The target is UPF0122 protein CPF_1968 from Clostridium perfringens.

Target sequence: MENRFEISMLIDYYGTLLTEKQFNVMTLYYNEDLSLAEIAEINKTSRQAIYDLIKRCCKQLHSYDEKLKLSKKIDKRYRIKEELMAELNKNSNLDEDIKKYIDEKLEEIINA

Starting binder: MTEREYERRMGRYEAQLAAVRALLAAGGGSEDDQQRYRDRRRELVAEMKALYMEYLASLRRAA

Structure prediction before any mutation:
Amino acid sequence: MENRFEISMLIDYYGTLLTEKQFNVMTLYYNEDLSLAEIAEINKTSRQAIYDLIKRCCKQLHSYDEKLKLSKKIDKRYRIKEELMAELNKNSNLDEDIKKYIDEKLEEIINA
Amino acid sequence: MTEREYERRMGRYEAQLAAVRALLAAGGGSEDDQQRYRDRRRELVAEMKALYMEYLASLRRAA
């Protein structure tokens, strides 16, 4: 089963893609540790309805993450940049201005 | 941070959270007490999330 803090991180990344009601319920449950009963009372509905909504939102967040994987893609790009720059720094024949230019351009590409 | 250290620290947080949840479920004390327990619940979850993120960062550095 998924770690609750993993879901909390997905809310940080993709919460703006949820409806306002979905975001509120997910935040109460995962970030504020309200029970299903507490959330159901606030929303004037059943615990089962809240549980079903949370399950659906978790599936939506995972689907967004599978398609976008933004944090993982950025991490991979930085790892590749680090490897490339380390290799360039072994070459004493390269001008330091050229290395700086490459570093800056790679940074631009990673953050586009 | 090692997996064993992470599990030990997270376990301590989980015990504290369980205790606060029990106090809230019991419903005793003043309204000030109940608000203090709710604030502590929120604080604990925030600290546990931070610990989880710290552990993930340590795994990425080791890779």
């Amino acid at each position: 089963m998924e770690n609750r803090f993993e879901i909390s991180m997905l809310i940080d990344y993709y919460g703006t893609l949820l409806t306002e009601k979905q975001f509120n319920v997910m935040t109460l449950y995962y970030n504020e540790d309200l029970s299903l009963a507490e959330i159901a009372e606030i929303n004037k509905t059943s615990r089962q309805a809240i549980y079903d909504l949370i399950k659906r939102c978790c599936k939506q967040l995972h689907s967004y993450d599978e398609k976008l994987k933004l944090s993982k893609k950025i991490d991979k790009r930085y790892r590749i940049k680090e490897e490339l720059m380390a290799e360039l720094n072994k070459n004493s024949n390269l001008d330091e201005d050229i290395k700086k230019y490459i570093d800056e351009k790679l940074e631009e590409i990673i953050n586009a | 941070m090692t997996e064993r250290e992470y599990e030990r620290r997270m376990g301590r947080y989980e015990a504290q959270l369980a205790a606060v949840r029990a106090l809230l479920a019991a419903g005793g004390g003043s309204e000030d007490d109940q608000q203090r327990y709710r604030d502590r619940r929120r604080e604990l979850v925030a600290e546990m999330k931070a610990l989880y993120m710290e552990y993930l960062a340590s795994l990425r550095r080791a890779a």

All structures and outcomes described here are model predictions, untested by experiment.

## Step 1: R41H+V45N

What happens when the binder's second helix takes R41H+V45N?

Result: Predicted binding is greatly reduced, and the starting design remains the incumbent. Binder R41 had a salt bridge to target E38, a hydrogen bond to the D33 backbone, and packing against D33 and L34. Binder V45 rested on target N31 and D33. With histidine and asparagine there, the model finds no reliable placement, and either substitution could be responsible.

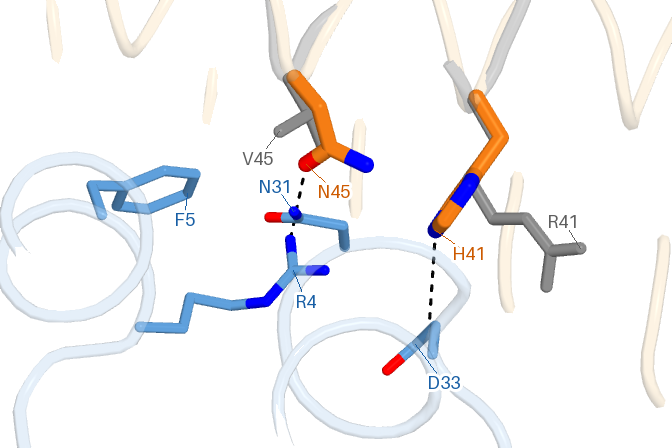
R41H+V45N, with the old binder overlaid on the new pose, old side chains in gray, new ones in orange, and target R4, F5, N31 and D33 in blue. Here and below, any dashes link polar atoms that lie close in one sampled model; a bond that most other predictions lack is treated as absent in the text.

## Step 2: K49R

Does K49R, exchanging one positive side chain for another in helix 2, matter?

Result: It is predicted to impair binding and is dropped. Like lysine, arginine touches target F5, hydrogen-bonds to S8 and pairs with D12, and it also reaches M9. Binder R42 gains packing on target E32, but binder M53 and L56 lose target M9, and binder R41 loses target L34. The bulkier tip may disturb the surrounding fit.

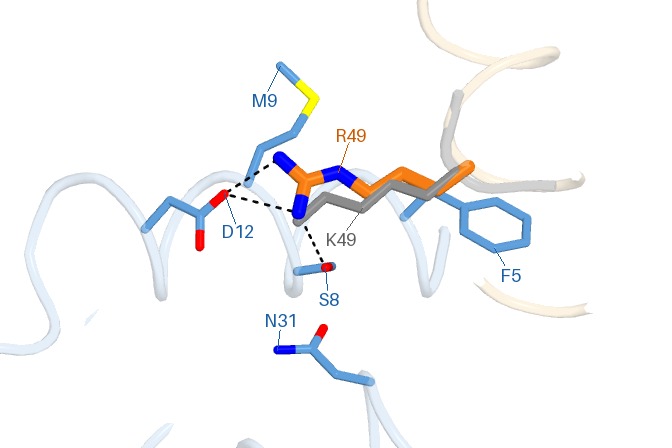
K49R with target F5, S8, M9, D12 and N31.

## Step 3: R21D

What does reversing a charge in helix 1, through R21D, do?

Result: The variant is far less likely to bind, by the model, and is set aside. Binder R21 formed a salt bridge with target D33, despite lying near the positive target R4. The variant has no dependable pose, plausibly because aspartate replaces attraction to D33 with repulsion.

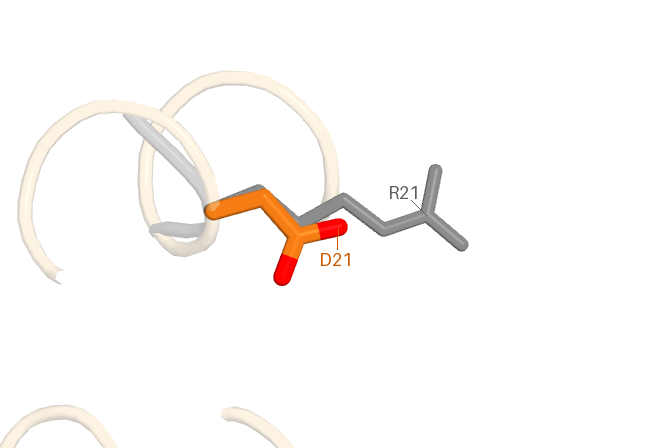
R21D, with the old binder laid over the new pose and no target residue close enough to draw.

## Step 4: E43D+M53I

How does helix 2 respond to E43D+M53I?

Result: Predicted binding is improved, and this becomes the incumbent. Binder position 43 makes no lasting target contact with either acid, while I53 lies against target M9 as methionine did. The salt bridge from binder R42 to target E32 disappears. The stiffer isoleucine might suit this hydrophobic spot, but neither substitution can be credited alone.

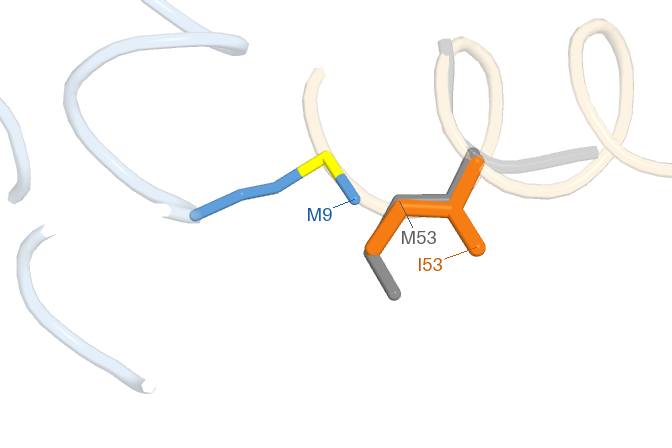
M53I beside target M9.

## Step 5: R41N

What follows from R41N on its own?

Result: It is predicted to destabilize the complex severely, so the incumbent stays. Binder R41 hydrogen-bonded to the backbones of target E32 and D33, lay along D33 and L34, and paired with E38. With asparagine, no convincing arrangement emerges. A short, neutral side chain probably lacks both the reach and the charge for this acidic region.

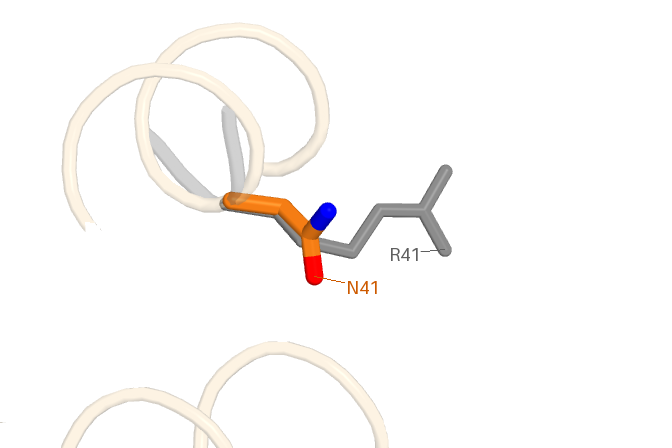
R41N, with the old binder superposed on the new pose and no target residue in drawing range.

## Step 6: R21D+K49N

What about one substitution in each helix, R21D+K49N?

Result: This is a much poorer predicted binder and is discarded. The pair removes the charges behind two salt bridges, binder R21 to target D33 and binder K49 to target D12, and the placement becomes uncertain. R21D was very damaging alone, so the cost of K49N is unknown.

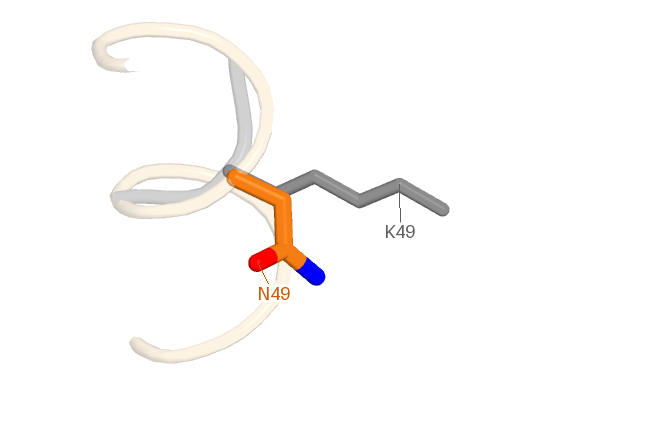
K49N, with the old binder overlaid on the new pose and no target residue near enough to show.

## Step 7: Y37R

Does trading an aromatic ring for a positive charge, Y37R in helix 2, change anything?

Result: Y37R is predicted to improve binding and joins the incumbent. Neither side chain touches the target consistently, so contacts do not explain the gain. Longer-range attraction to the acidic site is one possibility.

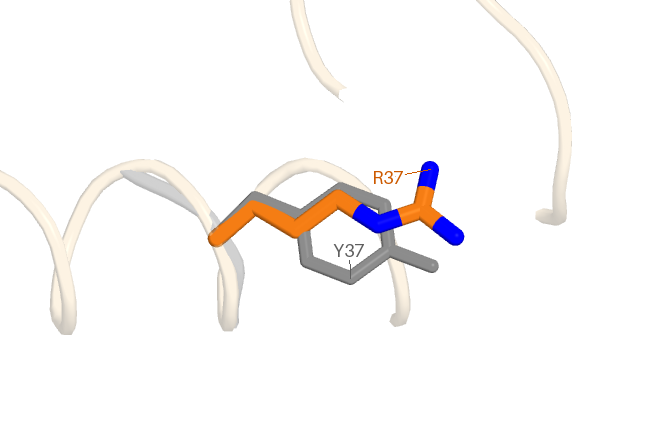
Y37R, with no target residue close enough to draw.

## Step 8: E7D+K49R

How does E7D+K49R, which preserves both charges, fare?

Result: Predicted binding is essentially unchanged, and the incumbent stands. Binder position 7, in helix 1, has no regular target partner before or after. R49 retains target F5, S8 and D12. Binder Y52 and L56 lose target M9, and binder R41 loses its hydrogen bond to target E32, without evident net cost.

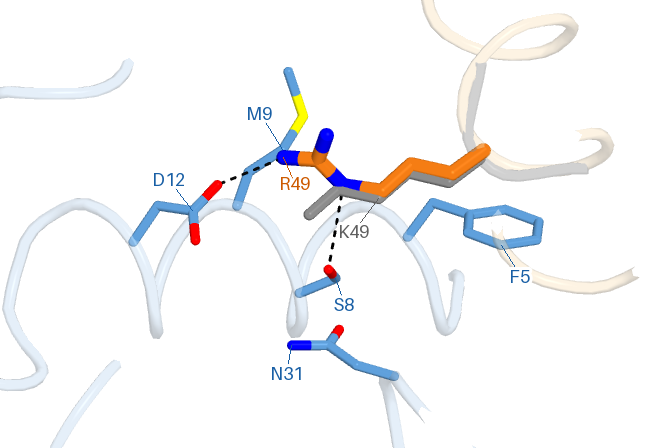
K49R among target F5, S8, M9, D12 and N31.

## Step 9: L23A+K49R

And if the pair is L23A+K49R?

Result: The variant is about as likely to bind, by the model, and is not adopted. Binder position 23, in helix 1, stays out of the interface as leucine or alanine. R49 again keeps lysine's partners, while binder Y52 loses target N3 and binder R41 loses the target E32 backbone.

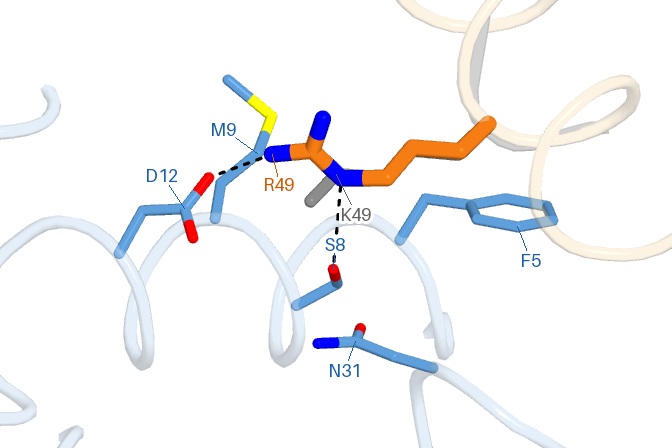
K49R alongside target F5, S8, M9, D12 and N31.

## Step 10: R41Y+R42Y

What do two neighboring aromatic rings, R41Y+R42Y, do in helix 2?

Result: Predicted binding falls sharply, and the incumbent is kept. Binder R42 only grazed target N31 and E32, whereas R41 held the D33 and L34 loop and paired with E38. The model cannot settle on a pose for the variant. Given step 5, losing R41 is the likelier cause.

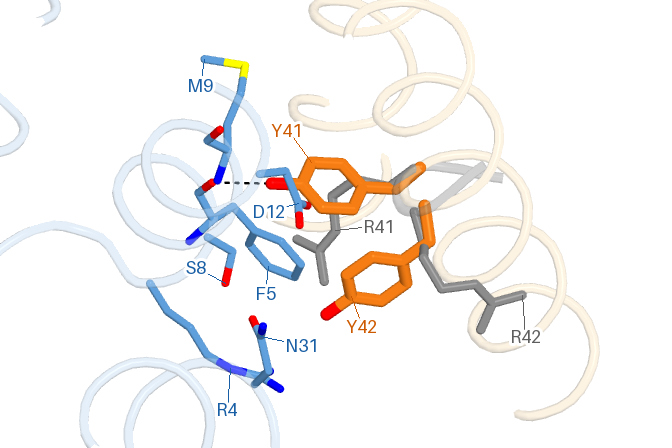
R41Y+R42Y, with the old binder laid over the new pose, and target R4, F5, S8, M9, D12 and N31.

## Step 11: V45I+K49R

What comes of modestly enlarging two helix 2 side chains with V45I+K49R?

Result: The pair is predicted to destabilize the complex and is not kept. Binder I45 retains target N31 and D33 but loses valine's contact with R4, while R49 keeps lysine's polar bonds. Binder M10, R41 and Y52 lose target F5, E32 and M9, respectively. Added bulk may shift the helices against the target, though the substitutions' shares are unclear.

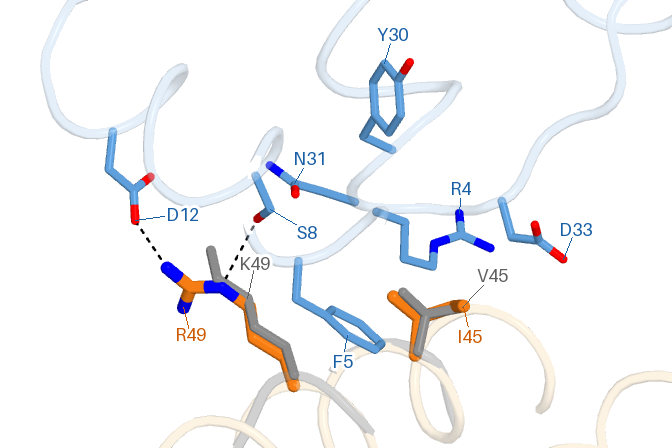
V45I+K49R with target R4, F5, S8, D12, Y30, N31 and D33.

## Step 12: R21D+E54A

Where does R21D+E54A leave the design?

Result: It is a far poorer predicted binder, and the incumbent remains. Binder E54, in helix 2, had no persistent target contact, while R21 paired with target D33. No trustworthy pose is found, and step 3 suggests that R21D is enough to account for this.

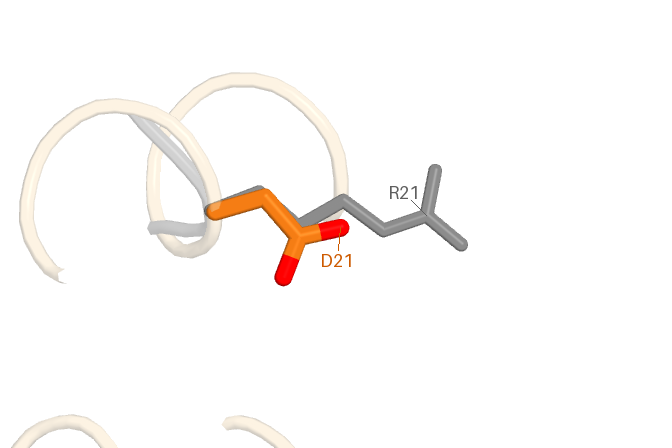
R21D, with the old binder superposed on the new pose and no target residue near enough to show.

## Step 13: D39E

Does lengthening an acid in helix 2, D39E, make a difference?

Result: Predicted binding stays about level, so D39 is retained. Neither acid engages the target steadily. Binder V45 loses its contact with target R4, apparently with little consequence.

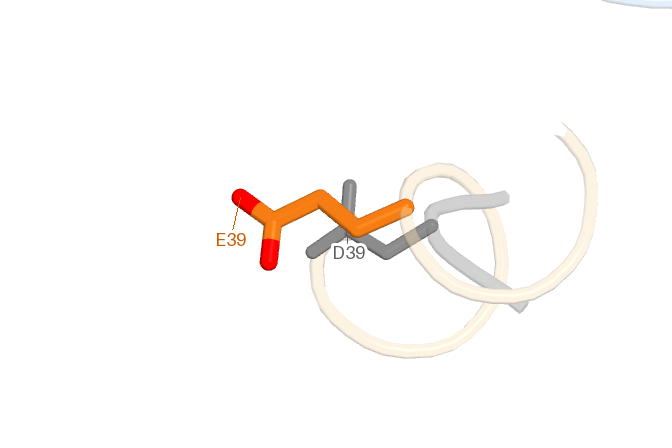
D39E, with no target residue in drawing range.

## Step 14: D43E+K49R

What happens with D43E+K49R, which returns position 43 to glutamate?

Result: Predicted binding is reduced, and the incumbent holds. Position 43 still has no stable target partner, and R49 keeps target F5, S8 and D12. Binder R42 regains its salt bridge to target E32, but binder R41 loses that residue's backbone and binder V45 loses target R4. An extra salt bridge need not mean a better design.

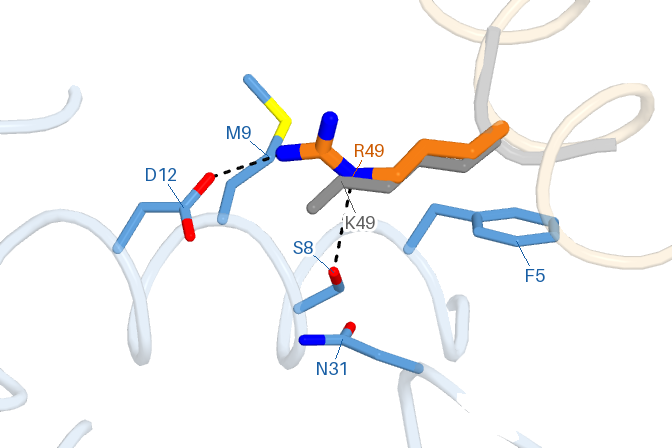
K49R shown with target F5, S8, M9, D12 and N31.

## Step 15: R8E+D43E

What if that reversion accompanies a charge reversal in helix 1, as R8E+D43E?

Result: This is a slightly better predicted binder and becomes the incumbent. Neither position has a sustained target contact before or after. The contacts leave the small gain unexplained, and it belongs to the pair.

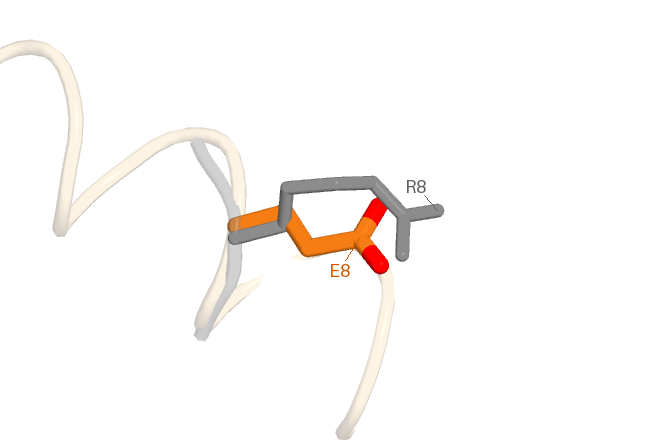
R8E, with no target residue close enough to draw.

## Step 16: K49W+Y52T

How does K49W+Y52T, adding one ring to helix 2 and removing another, turn out?

Result: It is predicted to impair binding greatly and is rejected. Binder K49 engaged target F5, S8 and D12, and binder Y52 covered target N3, F5 and M9. The variant cannot be placed with confidence. Tryptophan cannot form the salt bridge and threonine offers much less surface, so both may contribute.

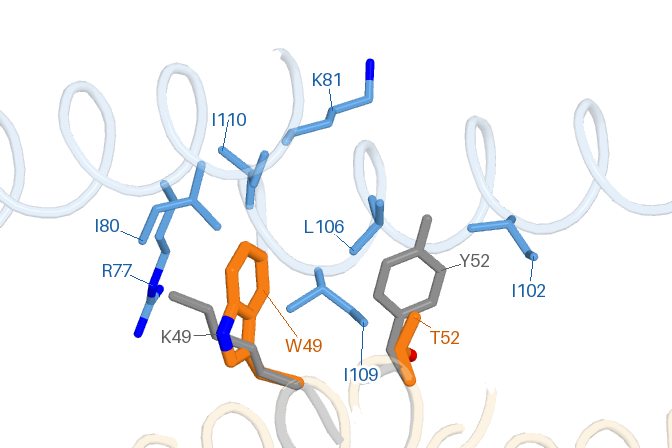
K49W+Y52T, with the old binder overlaid on the new pose, and target R77, I80, K81, I102, L106, I109 and I110.

## What the predictions favor

The best design is the incumbent from step 15. It carries R8E+Y37R+M53I and is a far better predicted binder than the start, with a confidently modelled interface.

Final binder: MTEREYEERMGRYEAQLAAVRALLAAGGGSEDDQQRRRDRRRELVAEMKALYIEYLASLRRAA

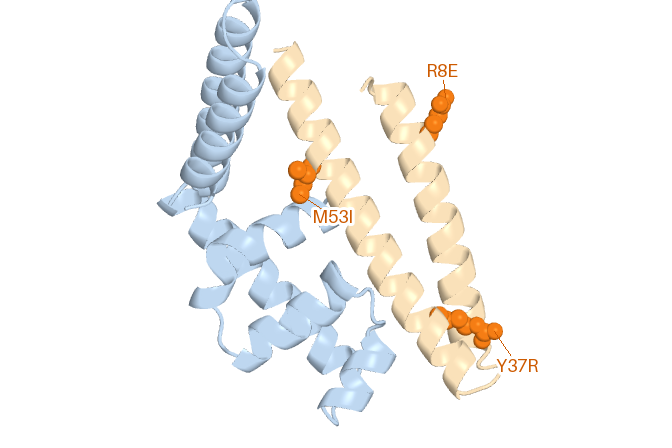
The whole final complex, with the target in pale blue, the binder in pale orange, and side chains that differ from the start as orange spheres.

The predictions favor long, positive side chains facing the target's acids. The clearest cases are binder R21, at target D33, and binder R41, at target E38 and the D33 and L34 loop. Binder K49 suits target S8 and D12, and no variant with arginine there improves on its incumbent. In the final model, binder R42, R60 and R61 also pair with target E32, D75 and E82, respectively, though none is tested alone.

Hydrophobic and aromatic side chains supply much of the packing. Binder M10, M48 and Y52 cover target F5, and binder Y52 and L56 meet target M9, which I53 no longer steadily touches. Binder L17 and the compact V45 lie against target D33.

The predictions argue against an acid at position 21, replacing R41, enlarging positions 45 and 49 together, or giving up K49 and Y52 together. They favor preserving this core and varying the positions at its edge and beyond, where all the predicted gains arise.